User: What chemical problem does this site on a SWIM-type domain-containing protein from Thermus pose for a nanobody?

Target: MPLKERLFQTLSKLEKAKALLGKVHPVAGMDGIFVVESEAQPGKRYLVDLEAETCTCPAYAQGKTRPCKHQVAVVLSLWLREKRERAQARTEARAAERPVA

Starting nanobody: QVQLQESGGGLVQAGGSLRLSCAASGHTSNIAIMGWFRQAPGKEREFVGAILWHGSSTSYADSVKDRFTISRDNAKNTVYLEMNNLKPEDTAVYYCAAAEELRGVTLSRSNFDYWGQGTQVTVSS

Predicted complex (target, then binder):
């Protein structure tokens, strides 16, 4: 498959994962385990295990899509959190460098 | 439908150890997570610990952390609760539970769909 097609498929999956960002929730007490709300079936939720690299959604379970959009959404949510934390640390470092009046 | 059967309960002296088993039967391929709960006389059923059905990640209540261990044997569709350094406060009926999905982000009893009958654990001082 040509490079452009491979990258377009990746970008498309990222766009689908963006729609899920508000639906990703960490499971309290289980590191690396997340619940992702289904878009297609209200009330349905899928478990994503980052270490095992698994998801309970049908697309993943049947081998149709790996990684599935739910796994990508979990990783994207963590990546965005890291970006915010780095930005906050830079702001705090700059504030600490300012002279006291 | 999933059926759960606990075994291994009994009387043990404080400081002792006990292993509970929970055998699952029926449509177990849909299980996402297994848990252990307990209920002491006059108290509400409380979370003890949980394990992912298709993984190794576990969670434990603070009161049992470092003393209890949950493991799984997928070939036997069985989950175990190894309880060490038992205390009189651990006296309770222990329940195995299973969920096909988590409806929340906590491991509360309301998120579990299937329950066993319970097995009594009594820790004497």
């Amino acid at each position: 498959m040509p490079l452009k097609e491979r990258l377009f498929q990746t970008l498309s999956k990222l766009e689908k994962a963006k729609a899920l960002l508000g639906k990703v929730h960490p499971v309290a007490g289980m590191d690396g385990i997340f619940v992702v709300e289904s878009e297609a079936q209200p009330g349905k939720r899928y478990l994503v295990d980052l270490e095992a690299e698994t998801c309970t959604c049908p697309a993943y379970a049947q081998g149709k899509t790996r990684p599935c959009k739910h796994q990508v959404a979990v990783v994207l949510s963590l990546w965005l959190r890291e970006k915010r934390e780095r930005a906050q640390a830079r702001t705090e470092a700059r504030a600490a460098e300012r002279p006291v009046a | 439908q999933v059926q759960l059967q606990e075994s291994g309960g009994g009387l043990v002296q404080a400081g002792g150890s006990l292993r509970l088993s929970c055998a699952a039967s029926g449509h177990t391929s849909n299980i996402a997570i297994m848990g252990w709960f307990r209920q002491a006389p006059g108290k509400e059923r409380e979370f003890v610990g949980a394990i992912l059905w298709h993984g190794s990640s576990t969670s434990y209540a603070d009161s049992v952390k470092d003393r209890f261990t949950i493991s799984r044997d997928n070939a036997k569709n069985t989950v175990y609760l190894e309880m060490n350094n038992l205390k009189p406060e651990d006296t309770a009926v222990y329940y195995c539970a299973a969920a096909e999905e988590l409806r929340g982000v906590t491991l509360s009893r309301s998120n579990f769909d299937y329950w066993g009958q319970g097995t009594q654990v009594t820790v004497s001082s």

Expert: The binder must cover exposed hydrophobic side chains while accommodating the charges and backbone groups around them. The target presents V27 and M30 on a loop and I33, V35 and L47 on strands, with K44, R45 and D49 nearby. Numbering is sequential along each chain, not by an antibody scheme. All structures here, and all gains, losses and neutral effects, are computed rather than measured.

User: What does A32->D/S56->R/S57->V do to the nanobody?

Expert: This mutant is predicted to boost binding and becomes the parent sequence. In CDR2, S57 rests on target I33, while valine also reaches M30, plausibly a better match for these greasy residues. D32 in CDR1 keeps alanine's faint contact with target L47 and brushes T56. Position 56 finds no steady partner either way, and binder E101 loses its hydrogen bond to the target R45 backbone. No single swap can take the credit.

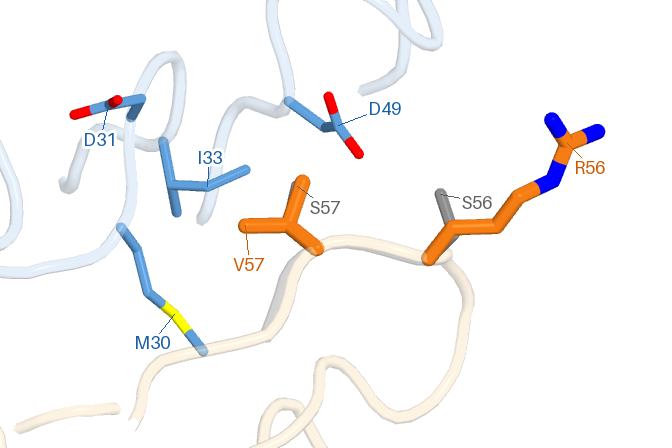
S57->V and S56->R near target M30, D31, I33 and D49, with old side chains gray, new ones orange and target residues blue. These views use one predicted model apiece and draw its polar contacts as dashes; some don't hold up in repeat predictions, and the text doesn't count them.

User: And D32->S?

Expert: It is predicted to weaken binding, and no reliable pose emerges. Aspartate only grazes target L47 and T56, so its contacts do not explain the loss. D32 stays.

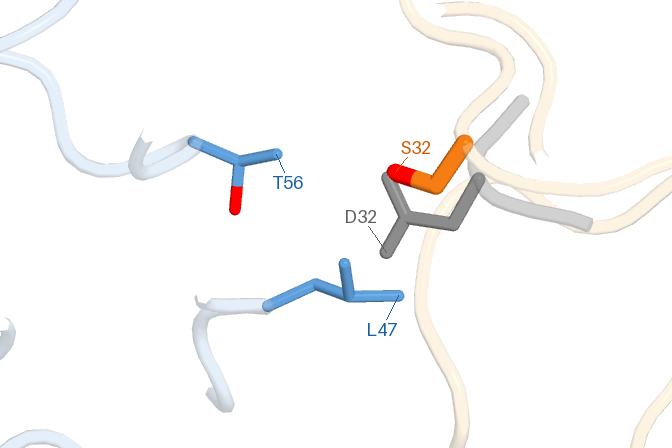
D32->S beside target L47 and T56.

User: What about V57->Y?

Expert: Tyrosine is predicted to diminish binding sharply, leaving the docking uncertain. Valine, which is retained, sits against target M30 and I33, where an aromatic ring may be too large.

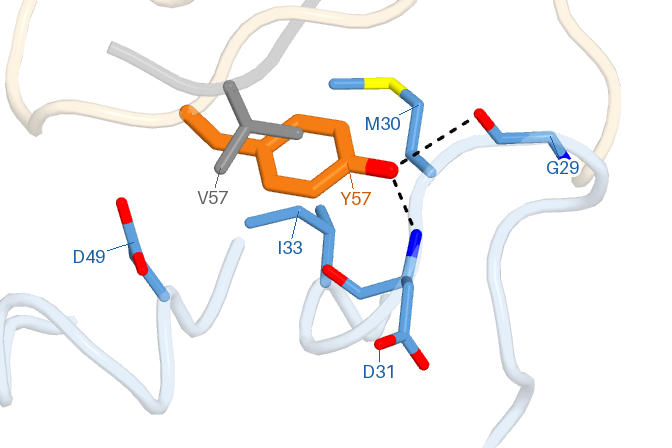
V57->Y with target G29, M30, D31, I33 and D49.

User: How does G104->P fare?

Expert: This CDR3 swap is predicted to be harmful and is dropped. Glycine hardly meets target V35, and the mutant has no dependable pose. Proline may restrict a backbone whose neighbors, R103 and V105, both hydrogen-bond to the target in the starting model.

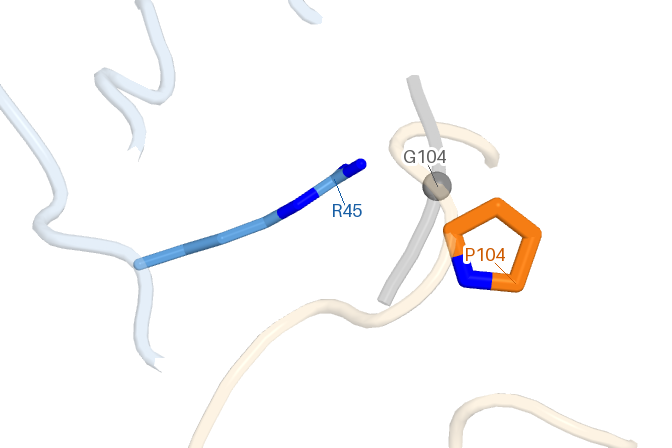
G104->P near target R45.

User: What happens with H54->R?

Expert: It is predicted to strengthen binding and joins the parent sequence. Histidine has no lasting target contact, whereas arginine skims D49 from CDR2. Opposite charges may help, although no salt bridge appears. Binder E101 also regains its hydrogen bond to the target R45 backbone.

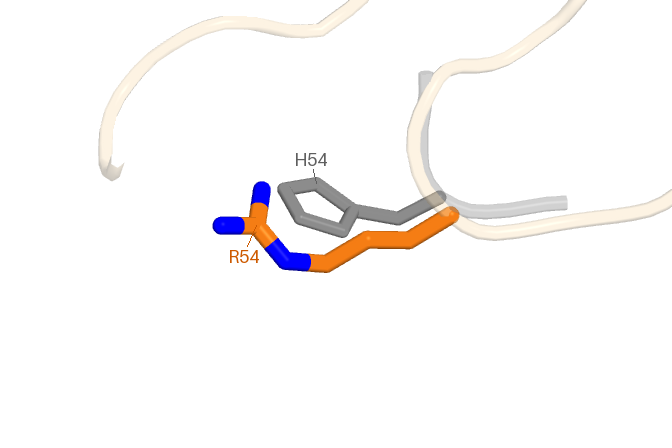
H54->R, with no target residue close enough to be drawn.

User: And L52->I?

Expert: Isoleucine is predicted to be helpful and is carried forward. Leucine in this CDR2 position contacts target M30, I33, L47 and D49; isoleucine keeps the hydrophobic partners and leaves D49. Its earlier branch may fit the patch without crowding a carboxylate that prefers water.

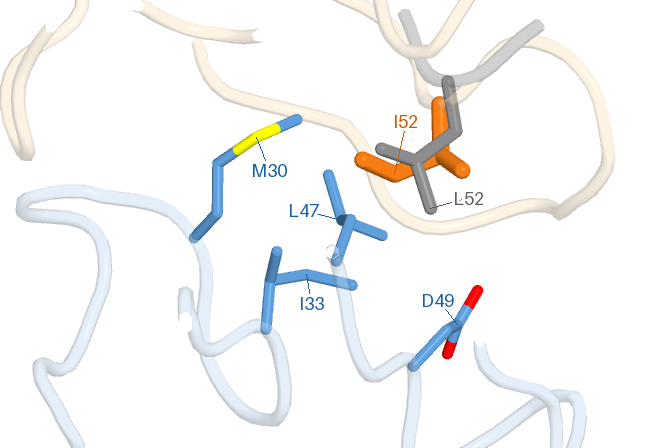
L52->I among target M30, I33, L47 and D49.

User: What does L107->V do?

Expert: It is predicted to be harmless but no improvement, so L107 remains. Leucine in CDR3 lies against target V27 and M30, which the shorter valine scarcely reaches. Binder L102 meanwhile picks up target V35, perhaps compensating.

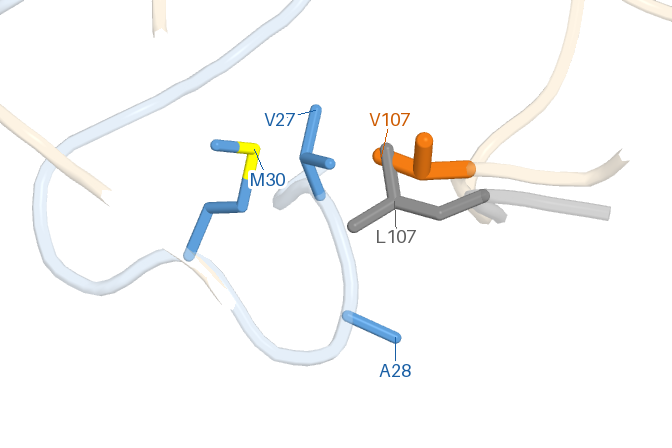
L107->V beside target V27, A28 and M30.

User: How about A50->Y?

Expert: This mutant is predicted to weaken binding greatly and is discarded. Alanine in CDR2 just grazes target M30, and tyrosine yields no trustworthy pose. There may be room for little more than a methyl group.

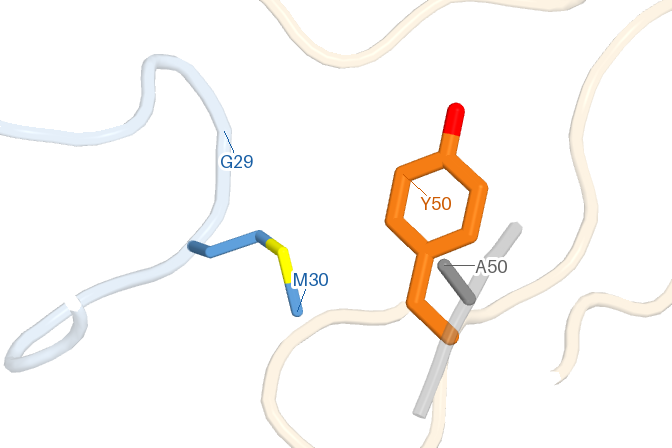
A50->Y near target G29 and M30.

User: What about I33->L/E101->W?

Expert: The pair is predicted to diminish binding, so the parent sequence stands. Binder residue 33 shifts from target L47 to M30. Tryptophan keeps glutamate's contact with target K44 but loses R45, including the backbone hydrogen bond. Removing an acid beside basic residues could be costly, but either swap may be responsible.

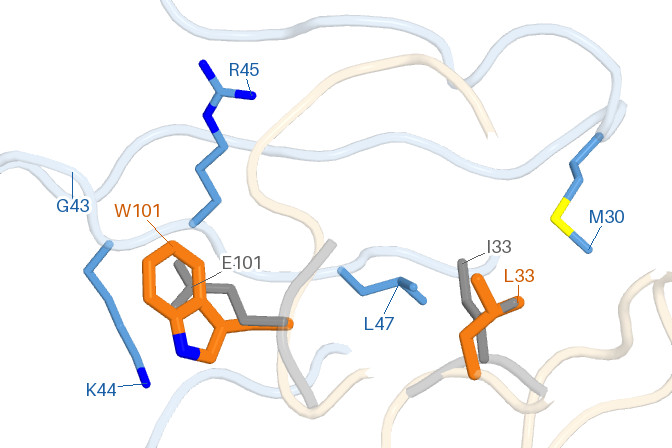
E101->W and I33->L with target M30, G43, K44, R45 and L47.

User: And E101->Y/L102->G/T106->V?

Expert: Together they are predicted to be harmful, and none is kept. Tyrosine likewise holds target K44 and loses R45. Glycine gives up leucine's packing on target V27 and only brushes V35 and R45, probably leaving hydrophobic surface uncovered. Position 106 grazes target A28 before and after. The individual effects cannot be separated.

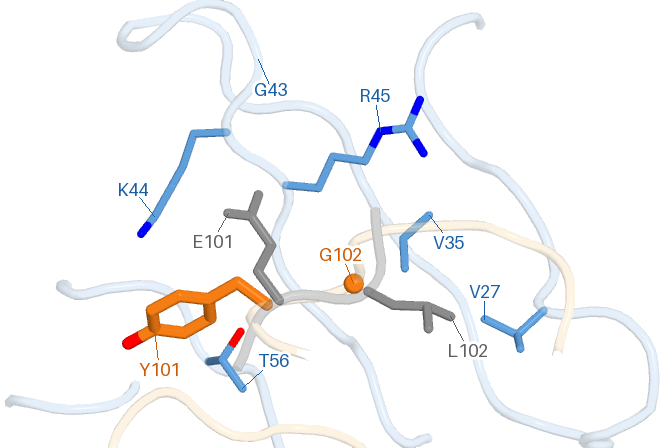
E101->Y and L102->G with target V27, V35, G43, K44, R45 and T56.

User: What comes of S59->P/E101->D/L107->I?

Expert: This combination is predicted to weaken binding severely and is set aside, with no credible pose. In the parent sequence, S59 in CDR2 hydrogen-bonds to the target G29 backbone and rests on M30, E101 engages K44 and R45, and L107 covers V27 and M30. Proline cannot donate a hydrogen bond, making it a suspect, though not an isolated cause.

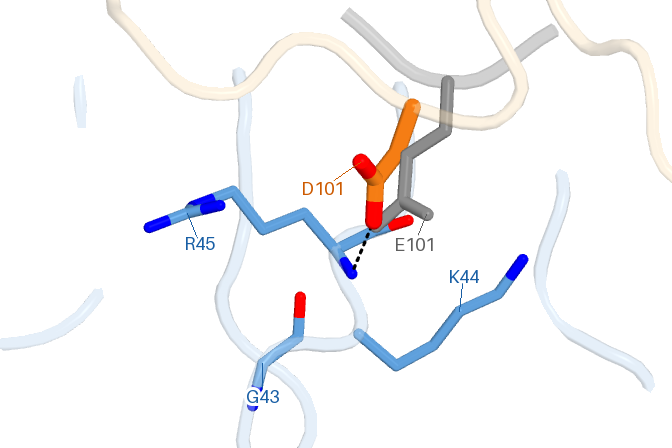
E101->D beside target G43, K44 and R45.

User: How does R103->W/T106->S fare?

Expert: It is predicted to diminish binding and is not adopted. Arginine has only a glancing contact with target R45, while tryptophan makes a backbone hydrogen bond to it. Serine loses threonine's faint touch on target A28. These contacts do not readily explain the decline.

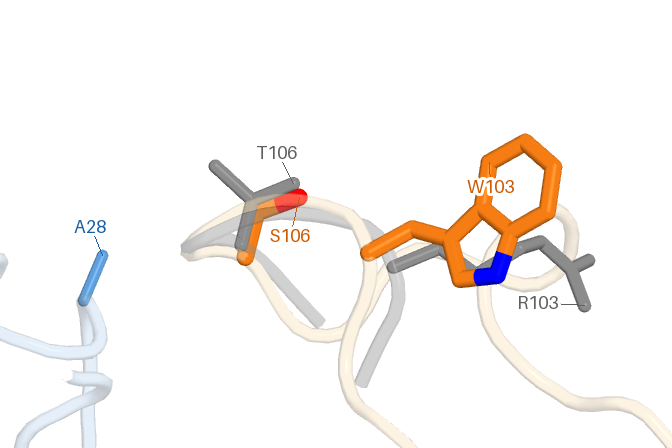
R103->W and T106->S near target A28.

User: What about E101->D alone?

Expert: It is predicted to leave binding about the same, so E101 stays. Aspartate loses packing on target R45 but keeps its backbone hydrogen bond and the K44 contact, while binder L102 gains target V35. Either acid seems acceptable, which points to S59->P, L107->I or the combination in the earlier mutant containing this swap.

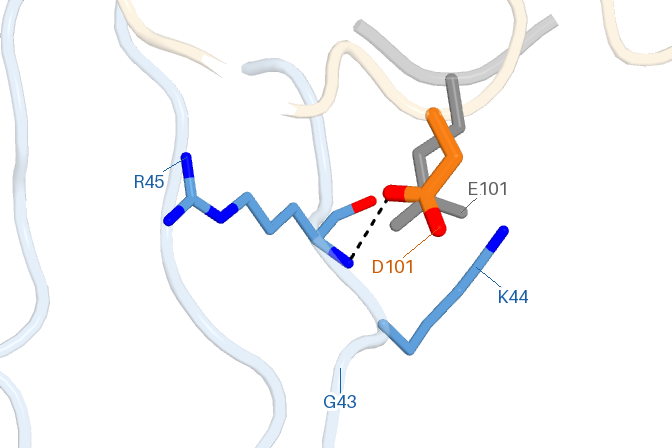
E101->D alone, with target G43, K44 and R45.

User: And I33->P/T58->A?

Expert: These swaps are predicted to be very harmful, and both are dropped. Binder I33 leans on target L47, and T58 lightly touches G29 and M30; the mutant cannot be placed with confidence. Proline might distort CDR1, but its effect is not separable from alanine's.

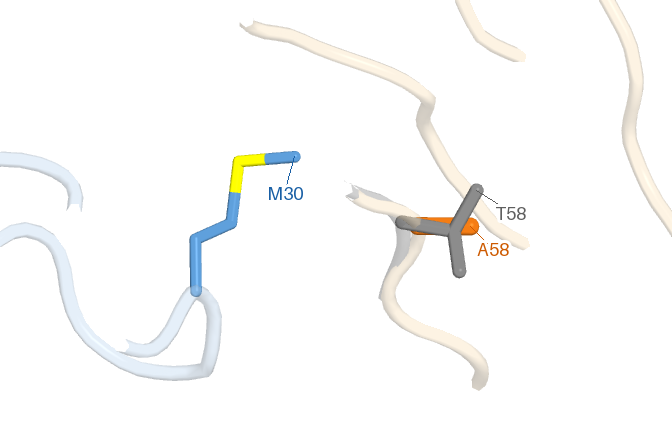
T58->A near target M30, with the mutant laid onto the parent sequence's pose.

User: What does S59->D do?

Expert: Aspartate is predicted to diminish binding drastically, with no convincing pose, so serine stays. Its hydroxyl can donate a hydrogen bond to the target G29 backbone, which a carboxylate cannot. The swap would probably also press a charge against target M30.

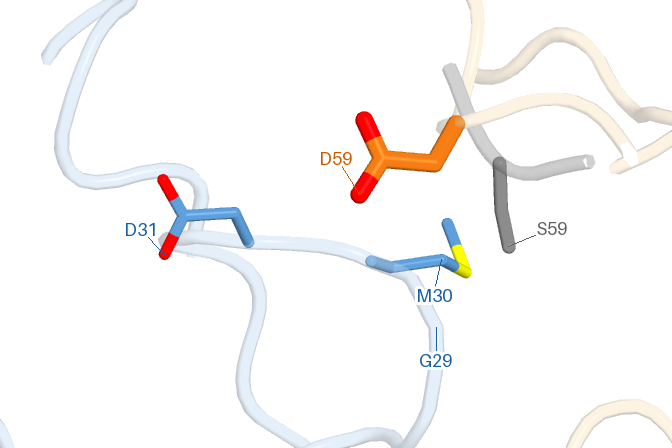
S59->D beside target G29, M30 and D31.

User: And L102->F/V105->T?

Expert: This mutant is predicted to boost binding and becomes the parent sequence. Leucine packs against target V27, whereas phenylalanine spans V27, V35 and L47. Threonine preserves valine's contact with target H25 and its backbone hydrogen bond with A28. Binder R103 now rests on target R45, while E101 loses its packing on K44 and R45 and its hydrogen bond to R45. Broader hydrophobic coverage is a plausible reason, though neither swap is isolated.

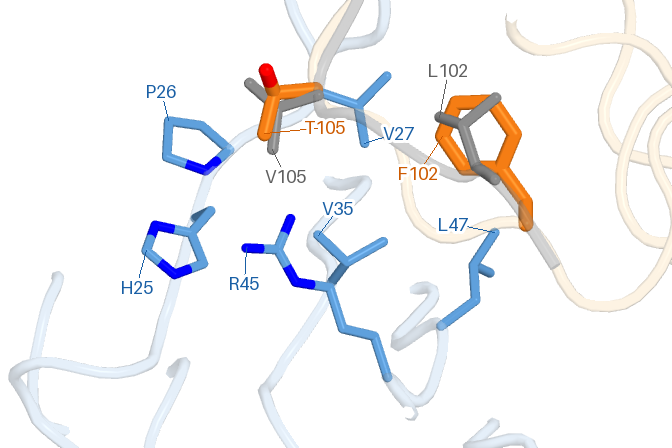
V105->T and L102->F with target H25, P26, V27, V35, R45 and L47.

User: Which design is best overall?

Expert: This one, carrying A32->D/L52->I/H54->R/S56->R/S57->V/L102->F/V105->T. It is predicted to bind far better than the start, with a confidently modelled interface.

Final nanobody: QVQLQESGGGLVQAGGSLRLSCAASGHTSNIDIMGWFRQAPGKEREFVGAIIWRGRVTSYADSVKDRFTISRDNAKNTVYLEMNNLKPEDTAVYYCAAAEEFRGTTLSRSNFDYWGQGTQVTVSS

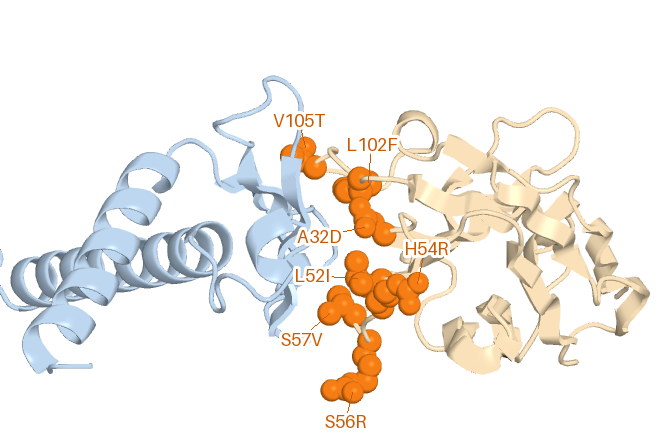
The final complex, with the target pale blue, the binder pale orange and side chains that differ from the start as orange spheres.

User: So what does this target want from a binder?

Expert: The predictions favor hydrophobic coverage sized to each spot. Compact binder I52 and V57 cover target M30 and I33, and L107 also meets M30, with valine tolerated there. F102 spans target V27, V35 and L47, while binder D32 and I33 adjoin L47.

Around that core, they favor serine at binder 59 for the target G29 backbone, and backbone hydrogen bonds from binder 103 to R45 and 105 to A28. An acid suits binder 101, which forms a salt bridge with target K44 in the final model, and arginine suits 54.

They disfavor tyrosine at binder 50 or 57, aspartate at 59, serine at 32 and proline at 104. Proline at 33 or 59, aromatics at 101, glycine at 102 and tryptophan at 103 also warrant caution, though each appears only alongside other swaps.